Interviewer: The target is a plasmid stabilization protein from bacteria, with this sequence: MPADKYQVRFLSIAEEDFTEIISFIAADNPTAAFAMANKIEKNLELLSENPNLGRIPREEEIRILGYRYLIVQNYLIFYTMEEKTIFVHRILHGARNYKTLL
The starting binder, and so the first reference, is this: MLSNEELKEFLKEIFKALIEILKEIDKGKYFDNKSEFFMFYIKILEELIEKIIKALEDDDDGDEDKKDIIALLRWLIRRLDWLIEKLKELIRQ

Predicted complex (target, then binder):
């Protein structure tokens, strides 16, 4: 029975973020790189089934724009929702100043 | 026969090529012959990756590191397939 899943779509910059993260890990540890890729993809699958799973940012400037985010290890996956679609905007290291990148 | 270090260098070059193409798309001005060139280049990369995967699978020496490299190479093929579809969309615009 098909679930009421949201479609997950990456903005091009988010696809670049994802690839760069996996590339960085793979340089020294292909096992960890594949594990991270799977973990991100599994969290996005969970998100497609539960779009409100992500946290609401405390920063008002980001919150009023409709952003939510998931935490996967040291990375934040920022997304918005519209018309049964989840738009992944960025995948950023949690230590970065992500307000300027959204 | 490629060593694990040579496989890691090959993997690094594939990532570099993929990231360069993604950055060109993200510039938001892509409507020329670059899309056809990139699709051709990607298909060559996929063919090379498939040959390397086959060689690694045929030379099964039980090396755990090679299994993880094969899995990551297959993940990369999926990203390259996605990128071909994205480039087709850009050409239609």
């Amino acid at each position: 029975m098909p679930a009421d899943k949201y479609q997950v779509r990456f903005l091009s910059i988010a696809e670049e973020d994802f690839t760069e993260i996996i590339s960085f890990i793979a340089a020294d540890n292909p096992t960890a790189a594949f594990a991270m890729a799977n973990k991100i993809e599994k969290n996005l699958e969970l998100l497609s089934e539960n779009p409100n799973l992500g946290r609401i940012p405390r920063e008002e400037e980001i919150r009023i724009l409709g952003y939510r985010y998931l935490i996967v290890q040291n990375y934040l996956i920022f997304y918005t929702m519209e018309e049964k679609t989840i738009f992944v905007h960025r995948i950023l290291h949690g230590a970065r100043n992500y307000k300027t990148l959204l | 026969m490629l060593s694990n270090e040579e496989l890691k260098e090959f993997l690094k070059e594939i990532f570099k090529a993929l990231i360069e193409i993604l950055k060109e798309i993200d510039k938001g001005k892509y409507f020329d012959n670059k899309s056809e060139f990139f699709m051709f280049y990607i298909k060559i990369l996929e063919e090379l990756i498939e040959k390397i995967i086959k060689a690694l699978e045929d030379d099964d020496d039980g090396d755990e590191d090679k299994k993880d490299i094969i899995a990551l190479l297959r993940w990369l093929i999926r990203r390259l397939d996605w990128l071909i579809e994205k480039l087709k969309e850009l050409i239609r615009q």
Everything here, structures and outcomes alike, is computed: predictions of binding taken from a model's own scoring of the interface, not measurements. What happens to predicted affinity for the target when isoleucine 77 to lysine is introduced into the binder?

Designer: Ile77 is on the binder's third helix and has no steady contact with the target. Predicted affinity falls, and by a lot. The model no longer finds a dependable placement for the mutant, so there are no new contacts to read. Lysine puts a charge where there was a greasy side chain, which may disturb the binder itself, but the contacts can't confirm that.

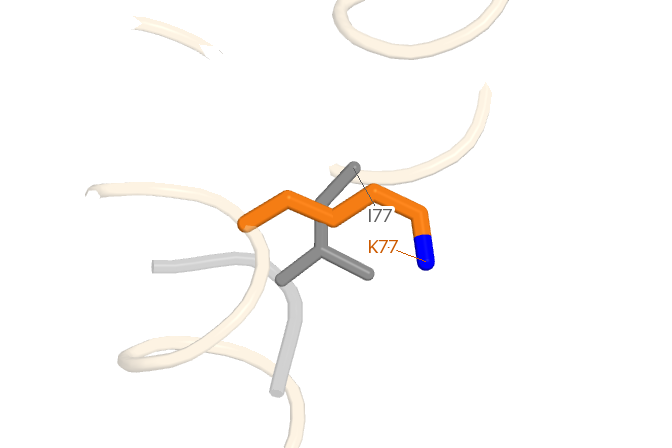
Isoleucine 77 to lysine in the binder, old side chain gray and new one orange, with no target residue (these are blue throughout) close enough to draw. Dashes in these pictures mark polar contacts in a single prediction; the text goes by what most predictions agree on, which may be fewer bonds.

Interviewer: Consider three swaps together: aspartate 26 to glutamine, aspartate 68 to isoleucine and tryptophan 75 to phenylalanine. Do they raise, lower or preserve predicted binding?

Designer: In the reference, Asp26 on the first helix touches the target's Ser12 and Ile13, hydrogen-bonds to the backbone of Ile13, and sits near the like charge of Glu16. On the third helix, Asp68 hydrogen-bonds to Thr31, while Trp75 packs against Phe18, Ile22, Phe34 and Ala37 and hydrogen-bonds to Glu41. The prediction is that the trio lowers binding, by a wide margin. The binder shifts on the target. Gln26 now reaches Glu20, Ile68 meets Thr31 and Phe34, and Phe75 keeps only Phe18 and Ile22. Losing Asp26's hold on Ile13 may contribute, but the three swaps can't be separated here.

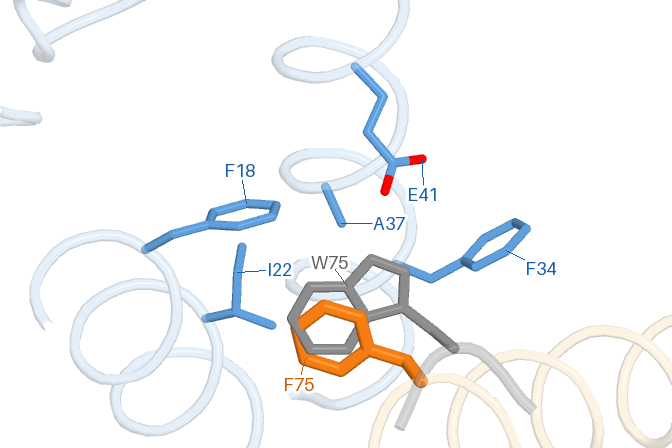
Tryptophan 75 to phenylalanine in the binder, near the target's Phe18, Ile22, Phe34, Ala37 and Glu41.

Interviewer: What consequence does aspartate 68 to isoleucine, on its own, have for predicted binding?

Designer: Asp68 still starts with its hydrogen bond to the target's Thr31. Binding is predicted to become stronger, a plain gain, and the swap is carried into the reference. Ile68 packs against Pro30 and Thr31. Elsewhere, Lys23 gains a salt bridge with Glu16, Asp26 a hydrogen bond to Ser12, and Trp82 a contact with Ser12, while Trp75 loses Phe34. A greasy side chain probably suits the surface around Pro30 better than a charged one.

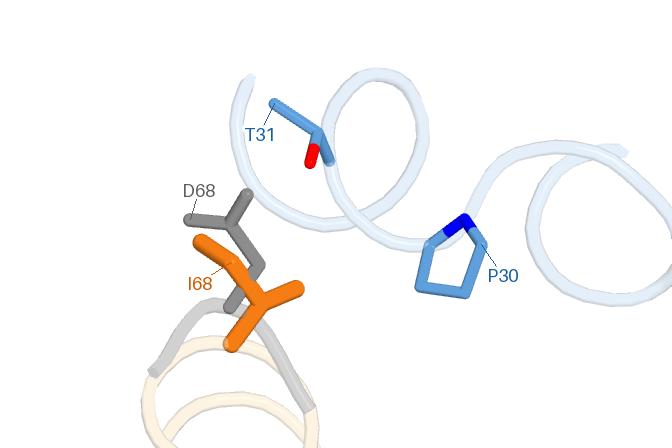
Aspartate 68 to isoleucine in the binder, beside the target's Pro30 and Thr31.

Interviewer: Assuming the aspartate 81 to serine mutant were built, would it beat the new reference?

Designer: Asp81 is on the third helix, with no steady target contact. Probably not; it is predicted to fall plainly short. Ser81 touches nothing on the target either, so the contacts don't explain the loss.

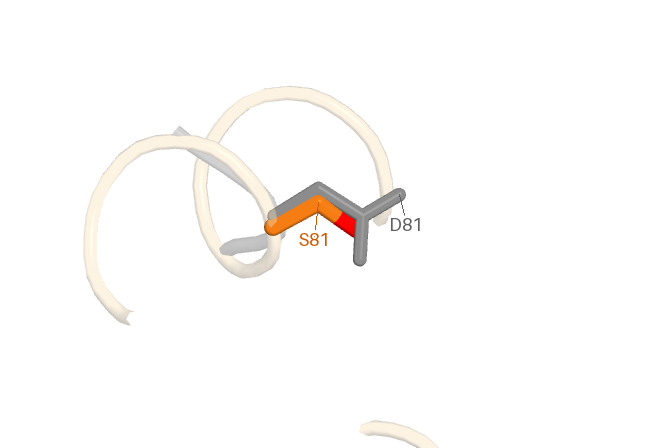
Aspartate 81 to serine in the binder, with no target residue close enough to draw.

Interviewer: What happens to predicted affinity when arginine 78 becomes alanine?

Designer: Arg78, on the third helix, forms a salt bridge with the target's Glu41. Predicted affinity falls heavily. Ala78 has no steady contact with the target. The likely reason is simple: alanine has no charge with which to answer Glu41.

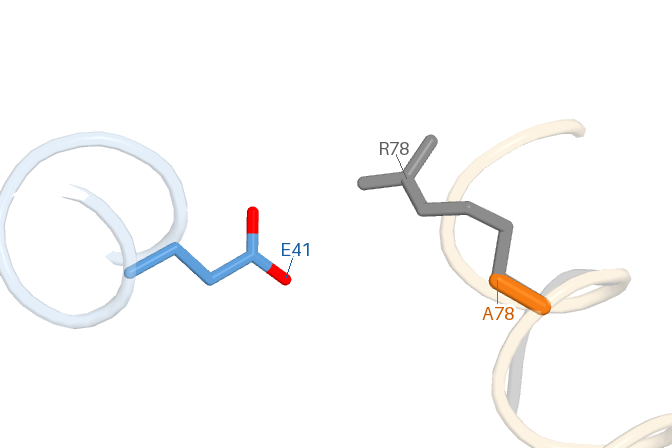
Arginine 78 to alanine in the binder, facing the target's Glu41.

Interviewer: Consider leucine 72 to valine. Does it raise, lower or preserve predicted binding?

Designer: Leu72 sits mid-interface on the third helix, packed against the target's Pro30, Ala33 and Phe34. The swap is predicted to lower binding, and severely. The model gives no trustworthy position for the mutant, so its contacts can't be listed. Valine is smaller, and probably fills that greasy pocket less well.

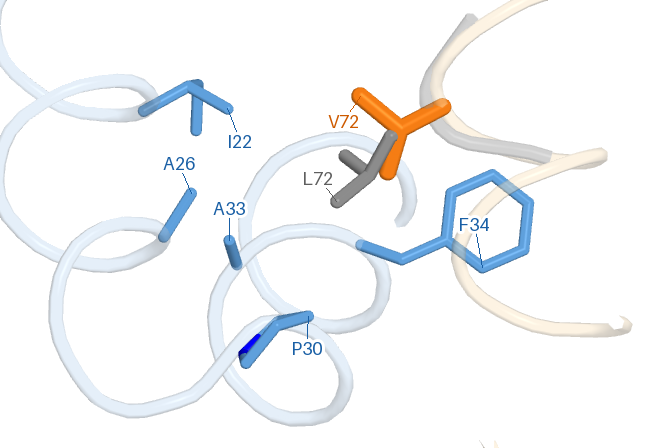
Leucine 72 to valine in the binder, set on the earlier design's pose near the target's Pro30, Ala33 and Phe34.

Interviewer: What consequence do lysine 23 to arginine, aspartate 26 to glutamine and alanine 71 to glycine have together?

Designer: Lys23 bridges to the target's Glu16 and Glu20. Asp26 holds Ser12 and the backbone of Ile13, and Ala71 packs against Phe34. Binding is predicted to become plainly weaker. Arg23 keeps only the Glu20 salt bridge, Gln26 turns to Glu16, and Gly71 is barely in reach of Phe34. Phe15 also loses Thr19 and Ile22, though Lys12 and Lys16 gain contacts with Pro30 and Ala27. Asp26's lost contacts may matter, but no single swap can be blamed.

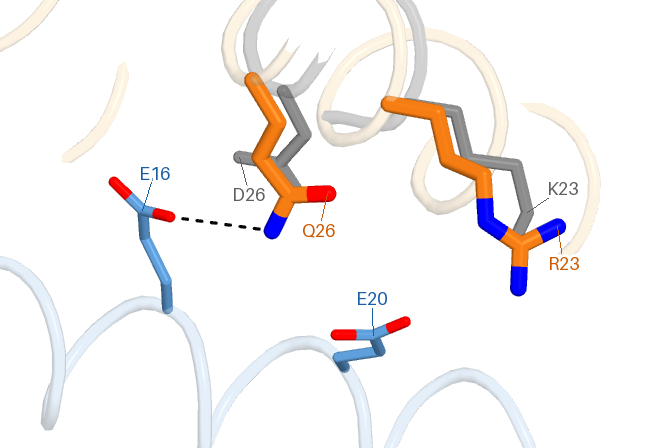
Lysine 23 to arginine and aspartate 26 to glutamine in the binder, near the target's Glu16 and Glu20.

Interviewer: Assuming aspartate 26 to glutamine were built alone, would it beat the reference?

Designer: Asp26 has the same contacts as before: Ser12, Ile13 and that residue's backbone, with Glu16 close by. Probably not; it is predicted to fall far short. Gln26 still packs against Ser12 and Ile13, but both hydrogen bonds are gone, and so is Lys23's salt bridge with Glu16. Glutamine removes the like charge near Glu16, yet that relief doesn't seem to make up for the lost polar contacts.

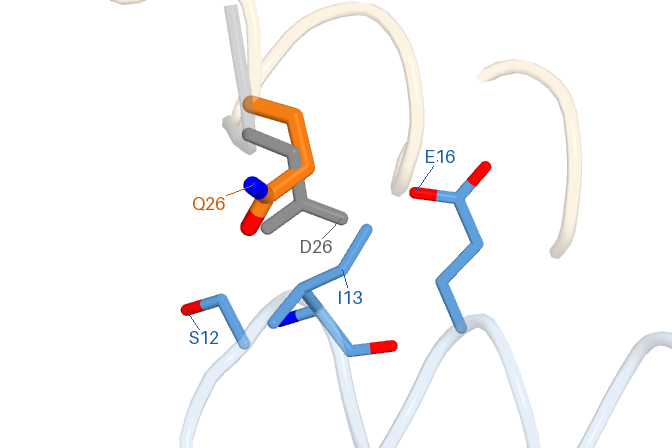
Aspartate 26 to glutamine in the binder, near the target's Ser12, Ile13 and Glu16.

Interviewer: What happens to predicted affinity with phenylalanine 15 to alanine, leucine 18 to tyrosine and leucine 72 to methionine?

Designer: Phe15, on the first helix, packs against the target's Thr19, Ile22, Ser23 and Ala26. Leu18 touches Thr19, and Leu72 covers Pro30, Ala33 and Phe34. Predicted affinity falls sharply. No reliable pose emerges, so there are no new contacts to compare. Alanine gives up most of Phe15's greasy surface, a plausible cost, but the swaps came together.

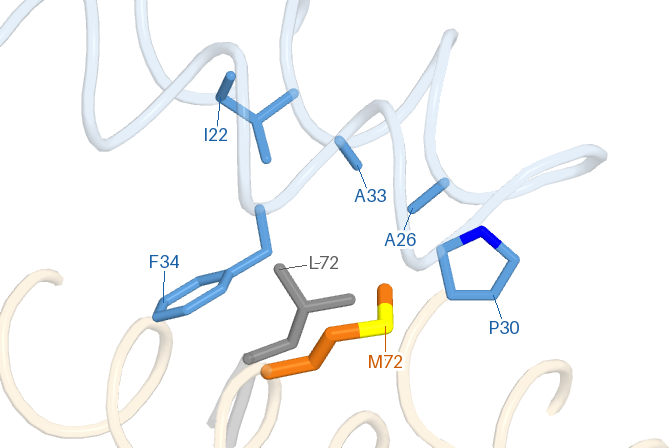
Leucine 72 to methionine in the binder, set on the earlier design's pose near the target's Pro30, Ala33 and Phe34.

Interviewer: Consider leucine 22 to isoleucine. Does it raise, lower or preserve predicted binding?

Designer: Leu22, on the first helix, packs against the target's Glu15, Glu16 and Thr19. The swap is predicted to lower binding, plainly though not drastically. Ile22 keeps both glutamates but loses Thr19. Lys23 also loses its salt bridge with Glu16, and Asp26 its hydrogen bond to Ser12. The two side chains are equally greasy, so the difference is probably one of shape.

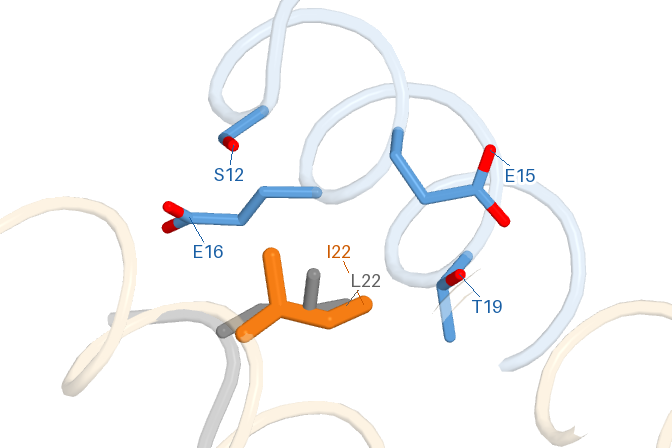
Leucine 22 to isoleucine in the binder, near the target's Glu15, Glu16 and Thr19.

Interviewer: What consequence do leucine 18 to phenylalanine, isoleucine 19 to leucine and alanine 71 to glycine have?

Designer: Leu18 touches the target's Thr19, Ile19 touches Thr19 and Glu20, and Ala71 touches Phe34. Binding is predicted to become much weaker. Phe18 and Leu19 keep their predecessors' contacts, while Gly71 nearly loses Phe34. Ile68 gains Phe34 and Arg79 gains the target's Phe18, but Phe15 loses Ala26 and Lys23 loses its bridge to Glu16. That lost salt bridge may be part of the cost; which swap causes it is unclear.

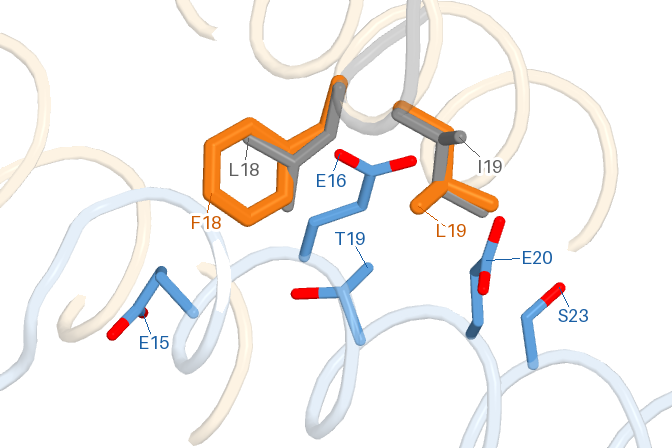
Leucine 18 to phenylalanine and isoleucine 19 to leucine in the binder, near the target's Thr19 and Glu20.

Interviewer: Assuming a mutant with phenylalanine 15 to leucine, leucine 72 to methionine and arginine 78 to tyrosine were built, would it beat the reference?

Designer: Phe15 packs against the target's Thr19, Ile22, Ser23 and Ala26, Leu72 against Pro30, Ala33 and Phe34, and Arg78 bridges to Glu41. Probably not; the prediction puts it far behind. The model can't place it with confidence. Tyrosine lacks arginine's positive charge, so the link to Glu41 is a likely loss, but the other two swaps may count as well.

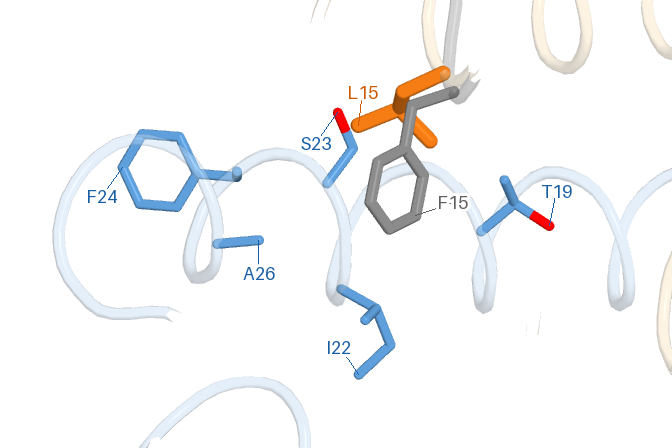
Phenylalanine 15 to leucine in the binder, set on the earlier design's pose near the target's Thr19, Ile22, Ser23 and Ala26.

Interviewer: What happens to predicted affinity when lysine 8 becomes alanine?

Designer: Lys8, near the start of the first helix, packs against the target's Pro30. Predicted affinity drops a long way. Ala8 makes no steady contact. Its short side chain probably can't cover the proline as lysine's long one does.

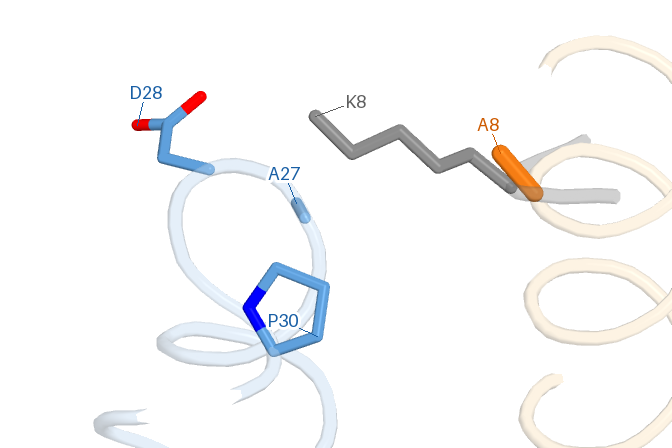
Lysine 8 to alanine in the binder, near the target's Pro30 and Ala27.

Interviewer: Consider leucine 18 to asparagine, lysine 23 to alanine and isoleucine 25 to serine. Do they raise, lower or preserve predicted binding?

Designer: Leu18 touches the target's Thr19, Lys23 bridges to Glu16 and Glu20, and Ile25 only grazes Ser12. Together they are predicted to lower binding greatly. Again the model offers no pose worth reading. Alanine can't form Lys23's salt bridges, which probably hurts, though the share of each swap is unknown.

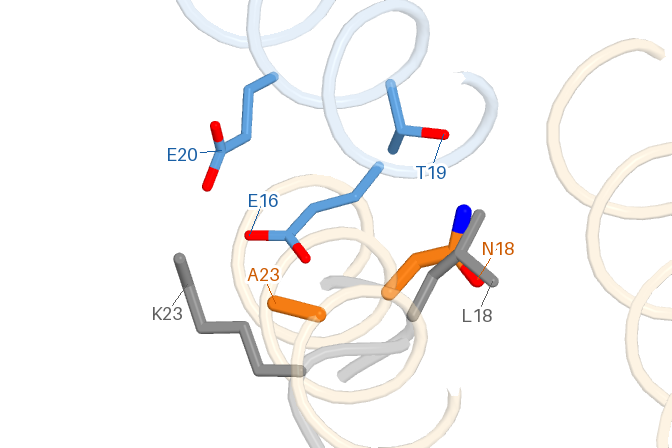
Leucine 18 to asparagine and lysine 23 to alanine in the binder, set on the earlier design's pose near the target's Glu16, Thr19 and Glu20.

Interviewer: What consequence do lysine 12 to methionine, alanine 71 to glycine and tryptophan 75 to phenylalanine have?

Designer: Lys12, on the first helix, has no steady target contact. Ala71 packs against Phe34. Trp75 packs against Phe18, Ile22 and Ala37 and hydrogen-bonds to Glu41. Binding is predicted to become plainly stronger, and all three swaps enter the reference. Met12 now packs against Ala26 and Ala27. Phe75 keeps Trp75's packing but not the hydrogen bond, and Gly71 hardly meets Phe34. Lys8 gains a hydrogen bond to the backbone of Ala27, Ile68 gains Phe34, and Arg79 gains the target's Phe18; Phe15 loses Ala26. Met12's new greasy contact is a likely help, but the swaps aren't separated.

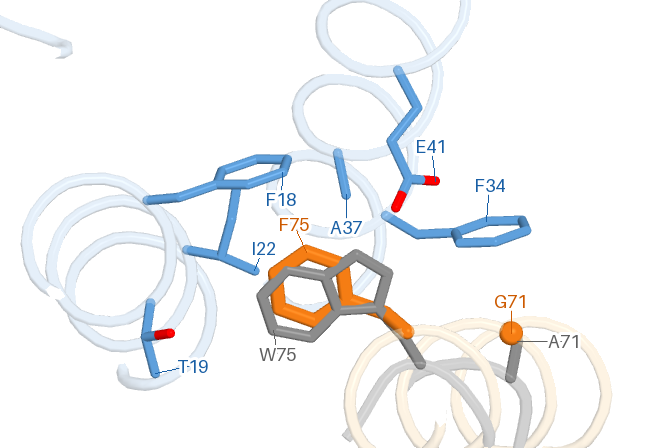
Alanine 71 to glycine and tryptophan 75 to phenylalanine in the binder, near the target's Phe18, Ile22, Phe34, Ala37 and Glu41.

Interviewer: Assuming leucine 18 to phenylalanine, lysine 23 to arginine and aspartate 26 to glutamine were built into this reference, would the mutant beat it?

Designer: Leu18 touches the target's Thr19, Lys23 bridges to Glu16 and Glu20, and Asp26 holds Ser12 and the backbone of Ile13. Probably not; it is predicted to fall far short. No dependable pose comes back. Asp26 to glutamine also did badly alone, so it may well contribute, but this mutant can't show how much.

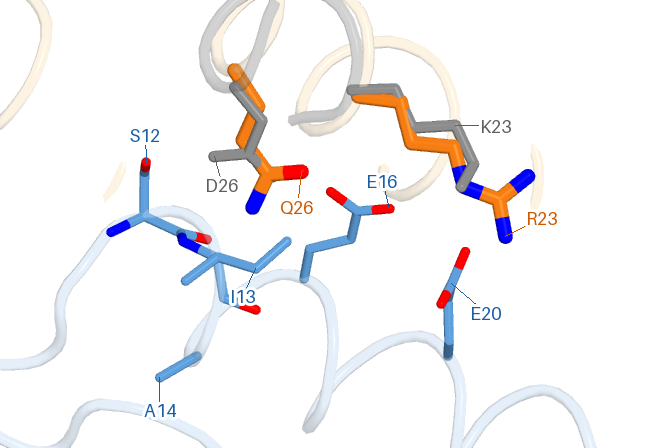
Lysine 23 to arginine and aspartate 26 to glutamine in the binder, set on the earlier design's pose near the target's Ser12, Ile13, Glu16 and Glu20.

Interviewer: What happens to predicted affinity when methionine 12 becomes leucine?

Designer: Met12 packs against the target's Ala26 and Ala27. Predicted affinity falls steeply, and the model loses its confident placement. Both side chains are greasy, so greasiness alone doesn't account for it; methionine's longer, unbranched shape may fit better.

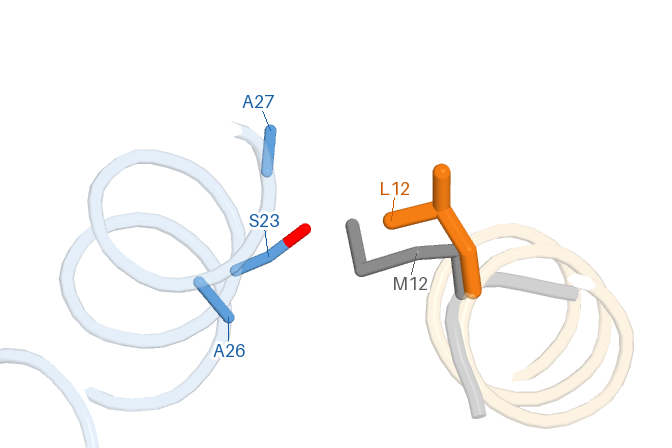
Methionine 12 to leucine in the binder, set on the earlier design's pose near the target's Ala26 and Ala27.

Interviewer: Consider leucine 18 to phenylalanine alone. Does it raise, lower or preserve predicted binding?

Designer: Leu18 packs against the target's Thr19. The swap is predicted to lower binding by a large margin. Phe18 still touches Thr19, but Asp26 loses its hydrogen bond to the backbone of Ile13, and Trp82 loses one to the backbone of Phe10. The bulkier ring probably disturbs its surroundings.

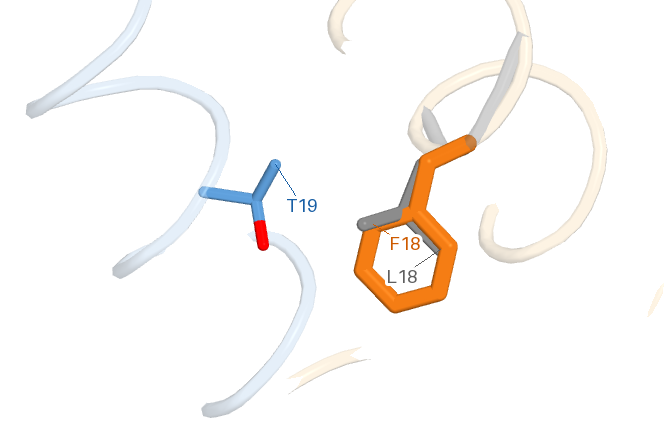
Leucine 18 to phenylalanine in the binder, against the target's Thr19.

Interviewer: What consequence do serine 3 to threonine, isoleucine 19 to leucine and aspartate 26 to glutamine have?

Designer: Ser3, in a loop, has no steady target contact. Ile19 touches Thr19 and Glu20, and Asp26 holds Ser12 and Ile13. Binding is predicted to become far weaker. The binder shifts: Leu19 moves to Ser23, and Gln26 to Glu16 and Thr19. Met12 trades Ala26 for Pro30, and Lys8 loses both Pro30 and the backbone of Ala27. Losing aspartate's polar contacts is again a plausible part of it, with the swaps unseparated.

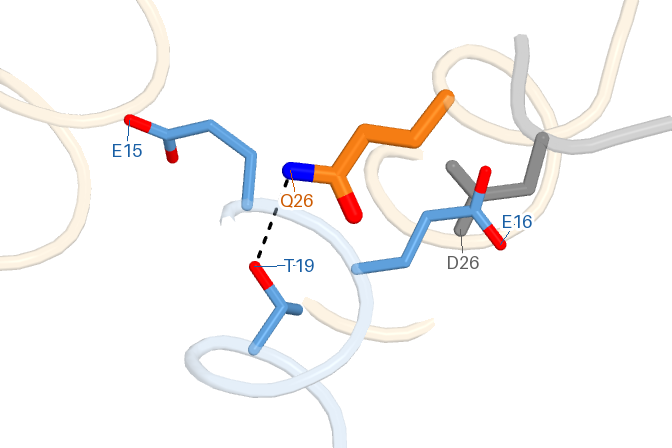
Aspartate 26 to glutamine in the binder, near the target's Glu15, Glu16 and Thr19.

Interviewer: Which design is best overall?

Designer: The reference carrying aspartate 68 to isoleucine, lysine 12 to methionine, alanine 71 to glycine and tryptophan 75 to phenylalanine. It is predicted to bind far more strongly than the start, in a pose the model is confident about. Its sequence: MLSNEELKEFLMEIFKALIEILKEIDKGKYFDNKSEFFMFYIKILEELIEKIIKALEDDDDGDEDKKIIIGLLRFLIRRLDWLIEKLKELIRQ

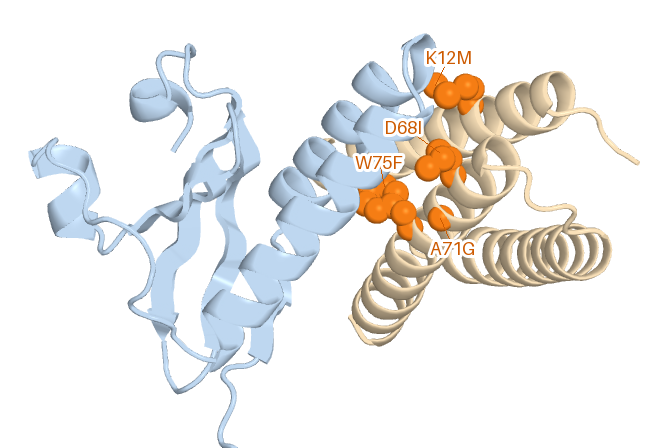
The whole complex, target pale blue and binder pale orange, with the four changed side chains as orange spheres.

Interviewer: So what does this target want from a binder?

Designer: The predictions favor a greasy center with charges placed around it. On the third helix, position 68 wants a greasy side chain by Pro30 and Thr31, and 72 wants leucine; valine does badly there. Phenylalanine is acceptable at 75, though it was only tried in company, and so was glycine at 71, with mixed results.

On the first helix, methionine suits 12 and leucine does not. Leucine is favored at 18 over phenylalanine, and at 22 over isoleucine. Keep phenylalanine at 15 and isoleucine at 19, more tentatively, since their replacements always came with other swaps.

The target's acidic residues want partners. Arginine at 78 answers Glu41, and lysine at 23 answers Glu16 and Glu20, though 23 was never tested alone. Lysine at 8 covers Pro30 and shouldn't be cut to alanine. Aspartate at 26 is worth keeping despite nearby Glu16: every mutant with glutamine there is predicted to be worse, including the one where it is the only change.

Finally, avoid treating residues without target contacts as free to change. Lysine at 77 and serine at 81 are both predicted to cost affinity, for reasons the contacts don't reveal.